Biochemist: The target is MT3445, an uncharacterized methyltransferase from Mycobacterium tuberculosis.

Target sequence: MTCSRRDMSLSFGSAVGAYERGRPSYPPEAIDWLLPAAARRVLDLGAGTGKLTTRLVERGLDVVAVDPIPEMLDVLRAALPQTVALLGTAEEIPLDDNSVDAVLVAQAWHWVDPARAIPEVARVLRPGGRLGLVWNTRDERLGWVRELGEIIGRDGDPVRDRVTLPEPFTTVQRHQVEWTNYLTPQALIDLVASRSYCITSPAQVRTKTLDRVRQLLATHPALANSNGLALPYVTVCVRATLA

Starting minibinder, 68 residues: MSADEVFDEFIEKAKKKFPSFDFDSISDRIKEAKEFFKEEYGDLPPKETFELLKEYFFFNFGMPPIVN

Predicted complex (target, then binder):
Amino acid sequence: MTCSRRDMSLSFGSAVGAYERGRPSYPPEAIDWLLPAAARRVLDLGAGTGKLTTRLVERGLDVVAVDPIPEMLDVLRAALPQTVALLGTAEEIPLDDNSVDAVLVAQAWHWVDPARAIPEVARVLRPGGRLGLVWNTRDERLGWVRELGEIIGRDGDPVRDRVTLPEPFTTVQRHQVEWTNYLTPQALIDLVASRSYCITSPAQVRTKTLDRVRQLLATHPALANSNGLALPYVTVCVRATLA
Amino acid sequence: MSADEVFDEFIEKAKKKFPSFDFDSISDRIKEAKEFFKEEYGDLPPKETFELLKEYFFFNFGMPPIVN
Repeated sequence: MTCSRRDMSLSFGSAVGAYERGRPSYPPEAIDWLLPAAARRVLDLGAGTGKLTTRLVERGLDVVAVDPIPEMLDVLRAALPQTVALLGTAEEIPLDDNSVDAVLVAQAWHWVDPARAIPEVARVLRPGGRLGLVWNTRDERLGWVRELGEIIGRDGDPVRDRVTLPEPFTTVQRHQVEWTNYLTPQALIDLVASRSYCITSPAQVRTKTLDRVRQLLATHPALANSNGLALPYVTVCVRATLA
Repeated sequence: MSADEVFDEFIEKAKKKFPSFDFDSISDRIKEAKEFFKEEYGDLPPKETFELLKEYFFFNFGMPPIVN
């Protein structure tokens, strides 16, 4: 059973790039809330392909991107060739002490080892610096969005509401931003296909999943007679200040 | 090592590596993944199985790759 679970001409890096291109960006209001008002230098920790990095660079900030996956950084460097992009982990950050005003972590904090990551984040932050965490979650208060999640899985991190940030972080605050991702039915199908096309699904399972999404889009009462989808998201934010 | 043993070892390494992640919240999906790997990839050598598990969990859960 050593079959080509994916086209052998499609490398892991190509699959990662396609998968990450399909993910939503971050609303400006969430980024504004996460950043200190006077921030100049920011670490994007777990930057991936640079979705958040791009938004930070657009604000004129001095951004360092760190990710443990080389293929992610390849995509990020191609998109943002002037941005410093370094291989590293939350548990061993390749930056000097007291070198950044803020550390932002998008979609990734639930994967760190906090016993190791908290001291490292505190180390690289300047005194009074900020740690910001952010997750995008599809808003399943709408029935069709909940049904979509049952078909394709959920984007949400189940621990985001329970995140605690211990000393030396203080003033832990939470915020949510509601927003809408507008896309065509075909764009949603393509996004799901890029997730299911990756190496993890047999063609039969992928076809069944896509057919279930098509059926949902064609028949759900909330979506009838629409050539556009309003896919609601909630962006969950947590921030804390280094004491 | 059997495919089930490789799968279980992968999960134990993942739990140790990612203590903040709530693996109980996805326990049904882990069970489904185990049956899928047994059925589709049960014949693979342990090293190849581990590599596919890293990719599977990355694409399905966003889990960063772990070292065998």

How does this design sit?

Structural biologist: The binder's third helix lays Phe58 and Phe59 against target Phe12, while its second helix reaches target Pro202. Two binder loops, around Phe18 and Gly62, meet at target Trp111. All the structures and effects on binding here are computed predictions, not measurements.

Biochemist: Might the first step, F18Y with D43F and G62F, be expected to bind more poorly?

Structural biologist: Yes, far poorer binding is expected. In the binder's loops, Phe18 rests on target Trp111, Gly62 hydrogen-bonds to it through the backbone, and Asp43 grazes target Met1. The variant has no reliable pose, so I can't assign blame. The starting design remains the parent sequence.

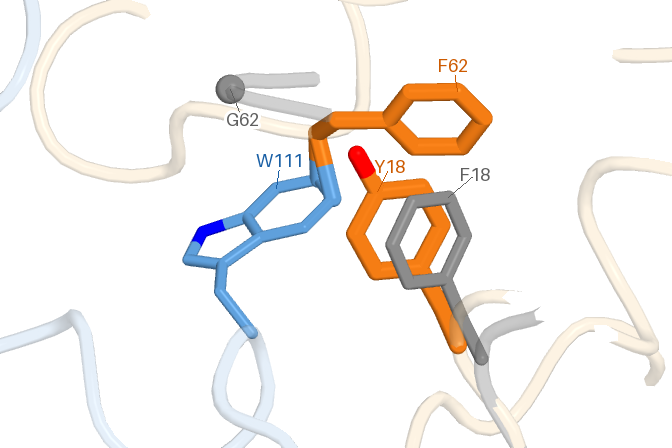
G62F and F18Y near target Trp111, with the old binder laid onto the new pose; old side chains are gray, new ones orange and target residues blue. Here and below, any dashes link polar atoms that lie close in one sampled model; some don't hold up in repeat predictions, and the text doesn't count them.

Biochemist: Could Y41I cost the binder some of its grip?

Structural biologist: No, the predicted grip stays about the same. This second-helix position loses its contact with target Arg5, but the pose shifts and binder Glu51 forms a salt bridge with that arginine, perhaps compensating. The substitution isn't kept.

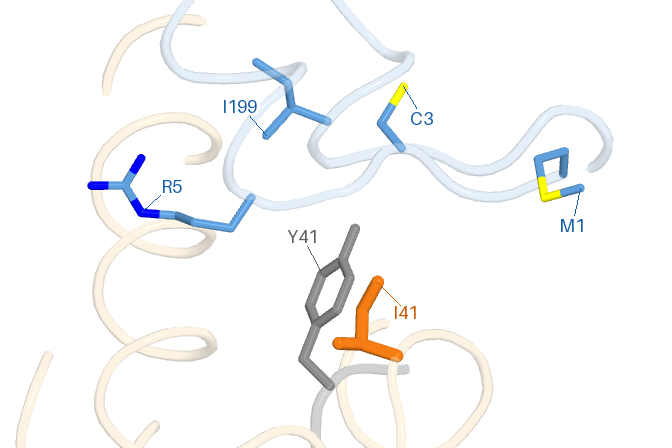
Y41I with target Met1, Cys3, Arg5 and Ile199.

Biochemist: Your verdict on F61W: a help, a hindrance, or neither?

Structural biologist: A predicted help, and it joins the parent sequence. Both rings, at the end of the third helix, only brush target Trp111, and tryptophan also grazes target Gly156. The benefit may arise elsewhere, as binder Asp43 gains a salt bridge to target Arg5 and binder Ser20 bonds to the backbone of target Val112.

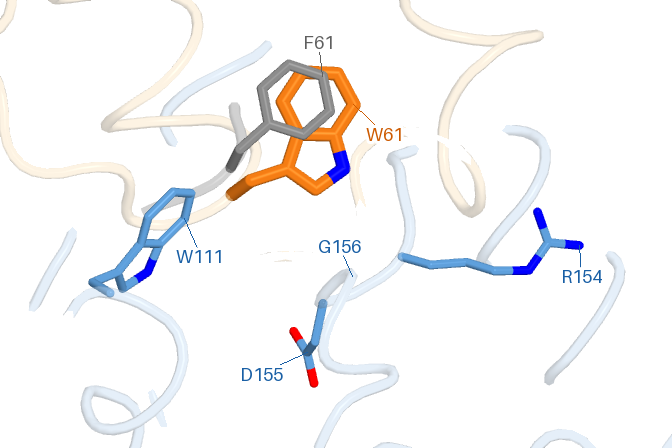
F61W with target Trp111, Arg154, Asp155 and Gly156.

Biochemist: Might F18Y, P19L, D22W and Y56I together weaken binding?

Structural biologist: Yes, it should be much weaker, so they're dropped. Binder Phe18 and Pro19 lie against target Trp111 and Asp113, while binder Tyr56 skims target Thr200. Tryptophan cannot reproduce binder Asp22's salt bridge to target Arg162, but without a dependable pose that is only one suspect.

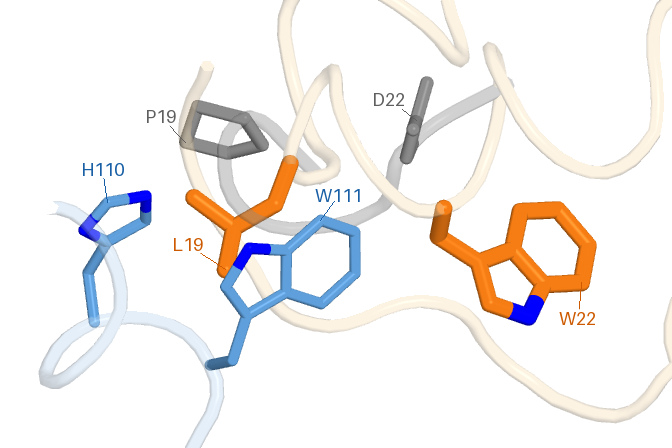
P19L and D22W near target His110 and Trp111, with the old binder laid onto the new pose.

Biochemist: Could S20N with G62D loosen the grip?

Structural biologist: Yes, the modelled grip loosens, and the parent sequence stands. Binder Asn20 bonds to the target backbone at Trp109 instead of Val112. Binder Asp62 keeps the bond to target Trp111 and adds target Tyr19 and Arg23. However, the pose shifts and contacts with target Arg5 and Arg6 disappear, possibly outweighing the gains.

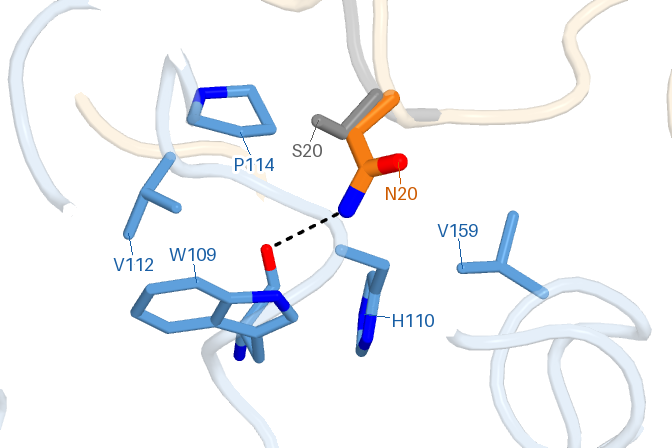
S20N with target Trp109, His110, Val112 and Pro114.

Biochemist: Do F36Y, L52K, E55K and W61F help, hinder, or neither?

Structural biologist: They're predicted to hinder, and none is kept. In a shifted pose, binder Tyr36 gains a hydrogen bond to the backbone of target Ile199. But both third-helix lysines give up contacts with target Arg6, including binder Glu55's salt bridge, and binder Phe61 no longer reaches target Gly156. Positive charge may suit that arginine's neighbourhood poorly.

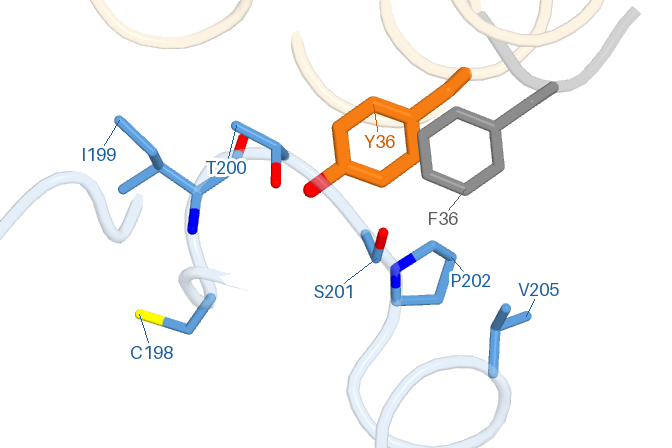
F36Y with target Cys198 through Pro202.

Biochemist: Might the Y56V, F59Y and N60S variant bind more poorly?

Structural biologist: Yes, far more poorly by prediction, so it's discarded. On the third helix, binder Phe59 nestles against target Phe12, Ala15 and Tyr19, while the other two positions make only glancing contact. A hydroxyl may be unwelcome in that greasy patch, though no trustworthy pose emerges to show it.

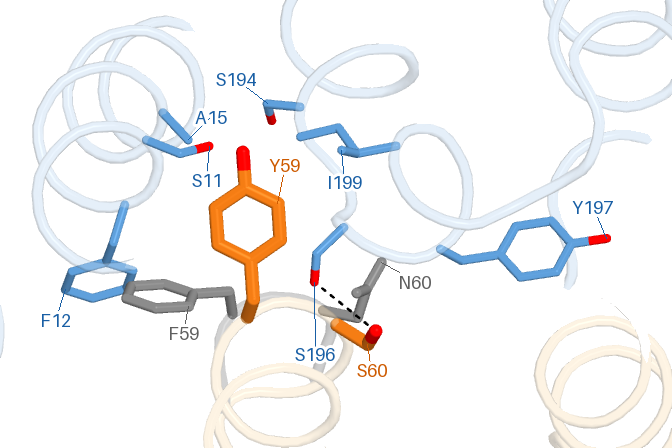
F59Y and N60S near target Phe12, Ala15 and Ser196, with the old binder laid onto the new pose.

Biochemist: Could S20D, E55F, M63F and P65F cost some grip?

Structural biologist: Yes, the computed grip loosens sharply, and the parent sequence stays. Phenylalanine cannot keep binder Glu55's salt bridge, and aspartate adds charge beside target His110. Rings replacing binder Met63 and Pro65 could crowd target Trp111 and Ile69. The pose is too uncertain to separate these possibilities.

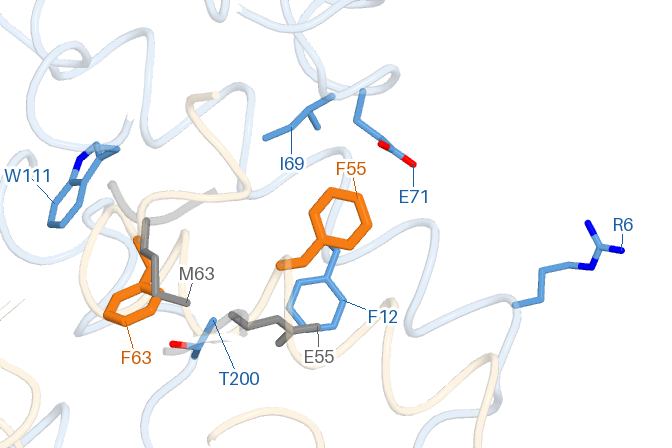
E55F and M63F with target Arg6, Phe12, Ile69 and Trp111.

Biochemist: What's your verdict on F10Y, F36Y, E55M and F59L?

Structural biologist: A predicted help, and all are carried forward. The pose shifts, and binder Tyr36 keeps phenylalanine's contact with target Pro202 while bonding to the backbone of target Cys198 and Ser201, plausibly through its hydroxyl. Binder Met55 trades the salt bridge for nonpolar contact with target Leu10, Ala15 and Ile199. Binder Leu59 leaves target Phe12 and Tyr19 for Tyr197 and Thr200. Position 10, in the binder's first helix, stays off the interface. No single substitution can take the credit.

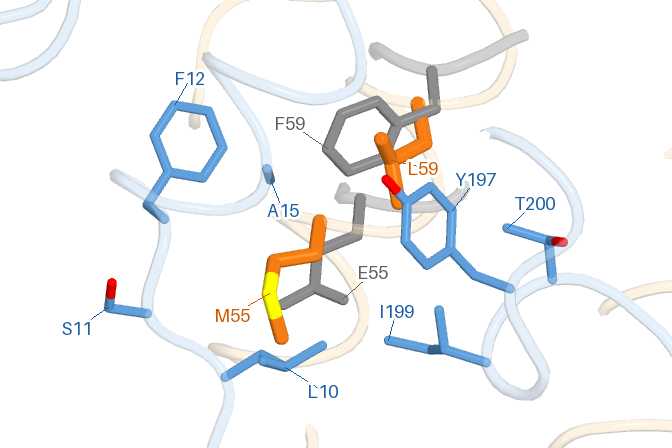
F59L and E55M with target Leu10, Ala15, Tyr197, Ile199 and Thr200.

Biochemist: Might M63W with P64W bind more poorly?

Structural biologist: Yes, much poorer binding is expected, and neither is kept. Both original loop residues lean on target Trp111, and the variant can't be placed with confidence. Added bulk or the loss of proline's rigidity may be responsible.

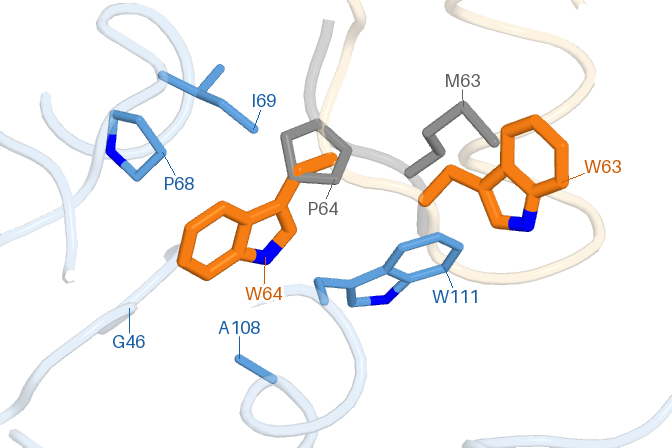
P64W and M63W with target Pro68, Ile69 and Trp111.

Biochemist: Could E40T weaken the hold?

Structural biologist: No, the predicted hold is much as before. The second-helix glutamate has no stable contact in this parent sequence, and threonine merely brushes target Thr2 and Cys3, so little seems at stake. The binder keeps Glu40.

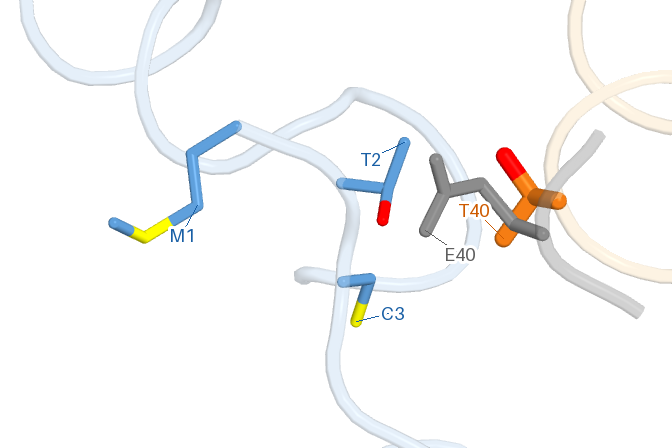
E40T with target Met1, Thr2 and Cys3.

Biochemist: Is S20M with W61F a help, a hindrance, or neither?

Structural biologist: A help, as modelled, giving a new parent sequence. Binder Met20 gives up serine's hydrogen bond but spreads across target Trp109, His110, Pro114 and Val159. Binder Phe61 touches target Trp111 more lightly than tryptophan does. Methionine's long nonpolar side chain is a plausible explanation, though this step doesn't isolate it.

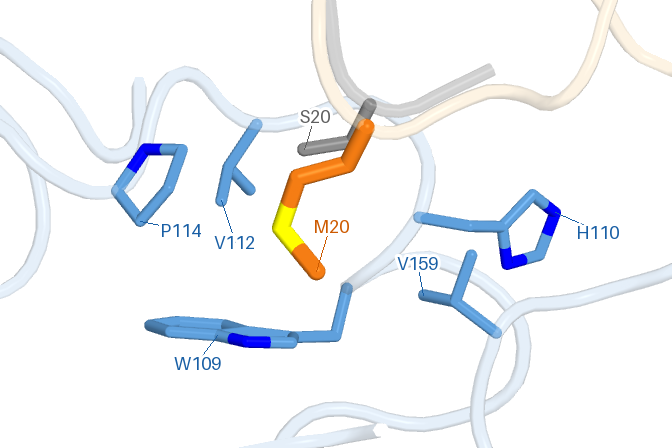
S20M with target Trp109, His110, Pro114 and Val159.

Biochemist: Might F18W, Y41M and L44K reduce binding?

Structural biologist: Yes, a large drop is expected, so they're left behind. Binder Trp18 adds a bond to the backbone of target Trp111, but the pose moves and binder Met20 loses target Trp109 and Val159. Binder positions 41 and 44 also let go of target Met8 and Arg5, the latter perhaps through charge repulsion.

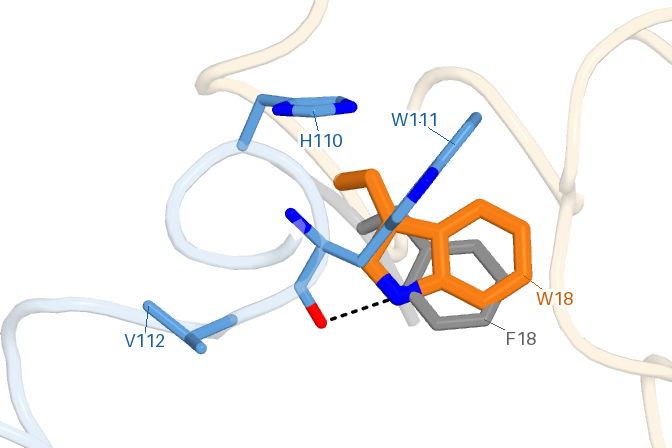
F18W with target His110, Trp111 and Val112.

Biochemist: Could P19Y cost the binder some grip?

Structural biologist: Yes, the predicted grip loosens, so proline stays. Tyrosine keeps the contact with target Asp113, adds a hydrogen bond to it and reaches target Pro114. Yet binder Met20 loses packing, and binder Phe21 loses its backbone bond to target His110. Proline may shape this loop for its neighbours.

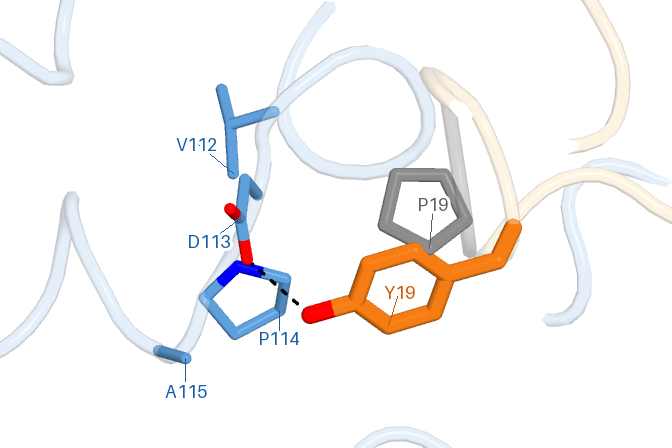
P19Y with target Val112 through Ala115.

Biochemist: And your verdict on E40Q, Y56S, N60Q and F61M?

Structural biologist: A predicted hindrance, leaving the parent sequence unchanged. Binder Gln40 still grazes target Thr2, Ser56 of the binder touches target Ile199 as well as Thr200, and binder Gln60 moves from target Thr200 to Tyr197. Binder Met61 gains a backbone bond to target Tyr19. Those contacts don't explain the decline, though binder Tyr36 losing its bond to target Cys198 might contribute.

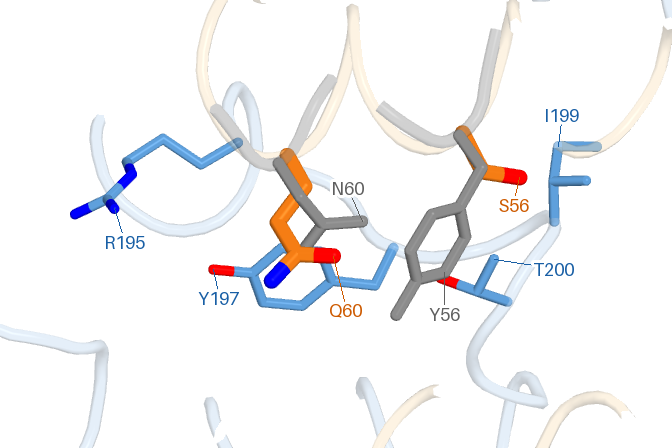
N60Q and Y56S with target Tyr197, Ile199 and Thr200.

Biochemist: Might the D4V, F21Y and Y41F variant bind more poorly?

Structural biologist: No, it's predicted to bind slightly better, and becomes the parent sequence. Binder Phe41 extends from target Met8 to Met1, Cys3 and Ile199, a nonpolar cluster that may suit a plain ring. Binder Tyr21 stays against target His110 and Trp111 without the earlier backbone bond, and binder position 4 remains out of contact. Their separate contributions are unresolved.

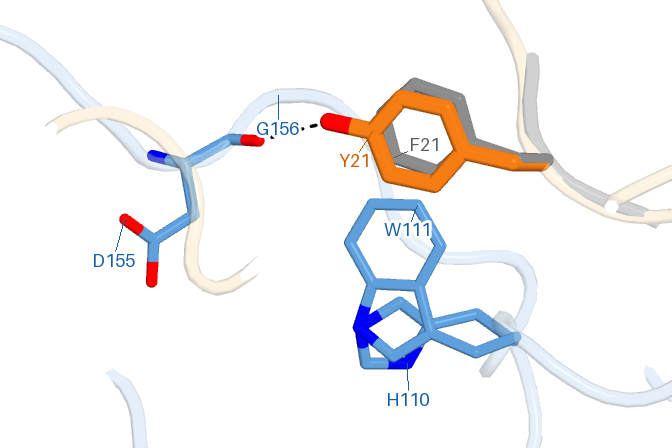
F21Y with target His110, Trp111, Asp155 and Gly156.

Biochemist: Could E40L with G62K loosen the grip?

Structural biologist: Yes, the computed grip loosens greatly, and neither is kept. Leucine forfeits the hydrogen bonds that binder Glu40 now makes to target Thr2. Binder Lys62 gains a salt bridge to target Asp155 but loses glycine's backbone bond to target Trp111. Either loss could matter.

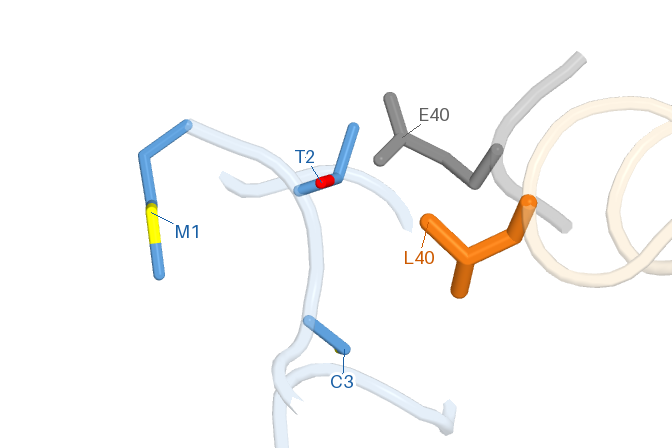
E40L with target Met1, Thr2 and Cys3.

Biochemist: Which design comes out best overall?

Structural biologist: The one carrying D4V, F10Y, S20M, F21Y, F36Y, Y41F, E55M and F59L, with position 61 back to phenylalanine. It's predicted to bind far better than the start, with moderate confidence in its interface.

Final sequence: MSAVEVFDEYIEKAKKKFPMYDFDSISDRIKEAKEYFKEEFGDLPPKETFELLKMYFFLNFGMPPIVN

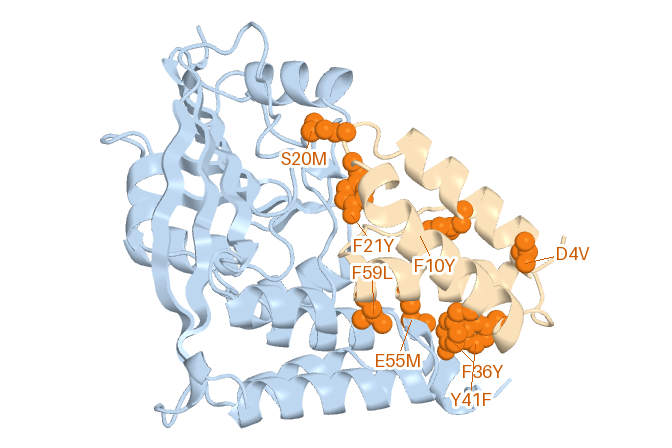
The final complex, with the target pale blue, the binder pale orange and side chains that differ from the start as orange spheres.

Biochemist: So what does this target want from a binder?

Structural biologist: The predictions favor broad nonpolar contact with a few well-placed polar bonds. Around target Trp109 to Pro114, that means binder Phe18, Pro19, Met20 and an aromatic ring at 21, joined by Gly62, Met63 and Pro64, while binder Asp22 pairs with target Arg162. Against the target's N-terminal stretch and the region around its Ile199, they favor hydrophobic binder residues, namely Phe41, Met55, Phe58 and Leu59, with binder Tyr36 bonding to the target backbone.

They disfavor tyrosine in place of binder Pro19. Every variant that enlarges binder Phe18, shrinks Tyr56, replaces Gly62 or puts rings at 63 to 65 also fares worse, although those substitutions always come with others. An extra hydrogen bond or salt bridge is no guarantee of better predicted binding when existing contacts are lost along the way.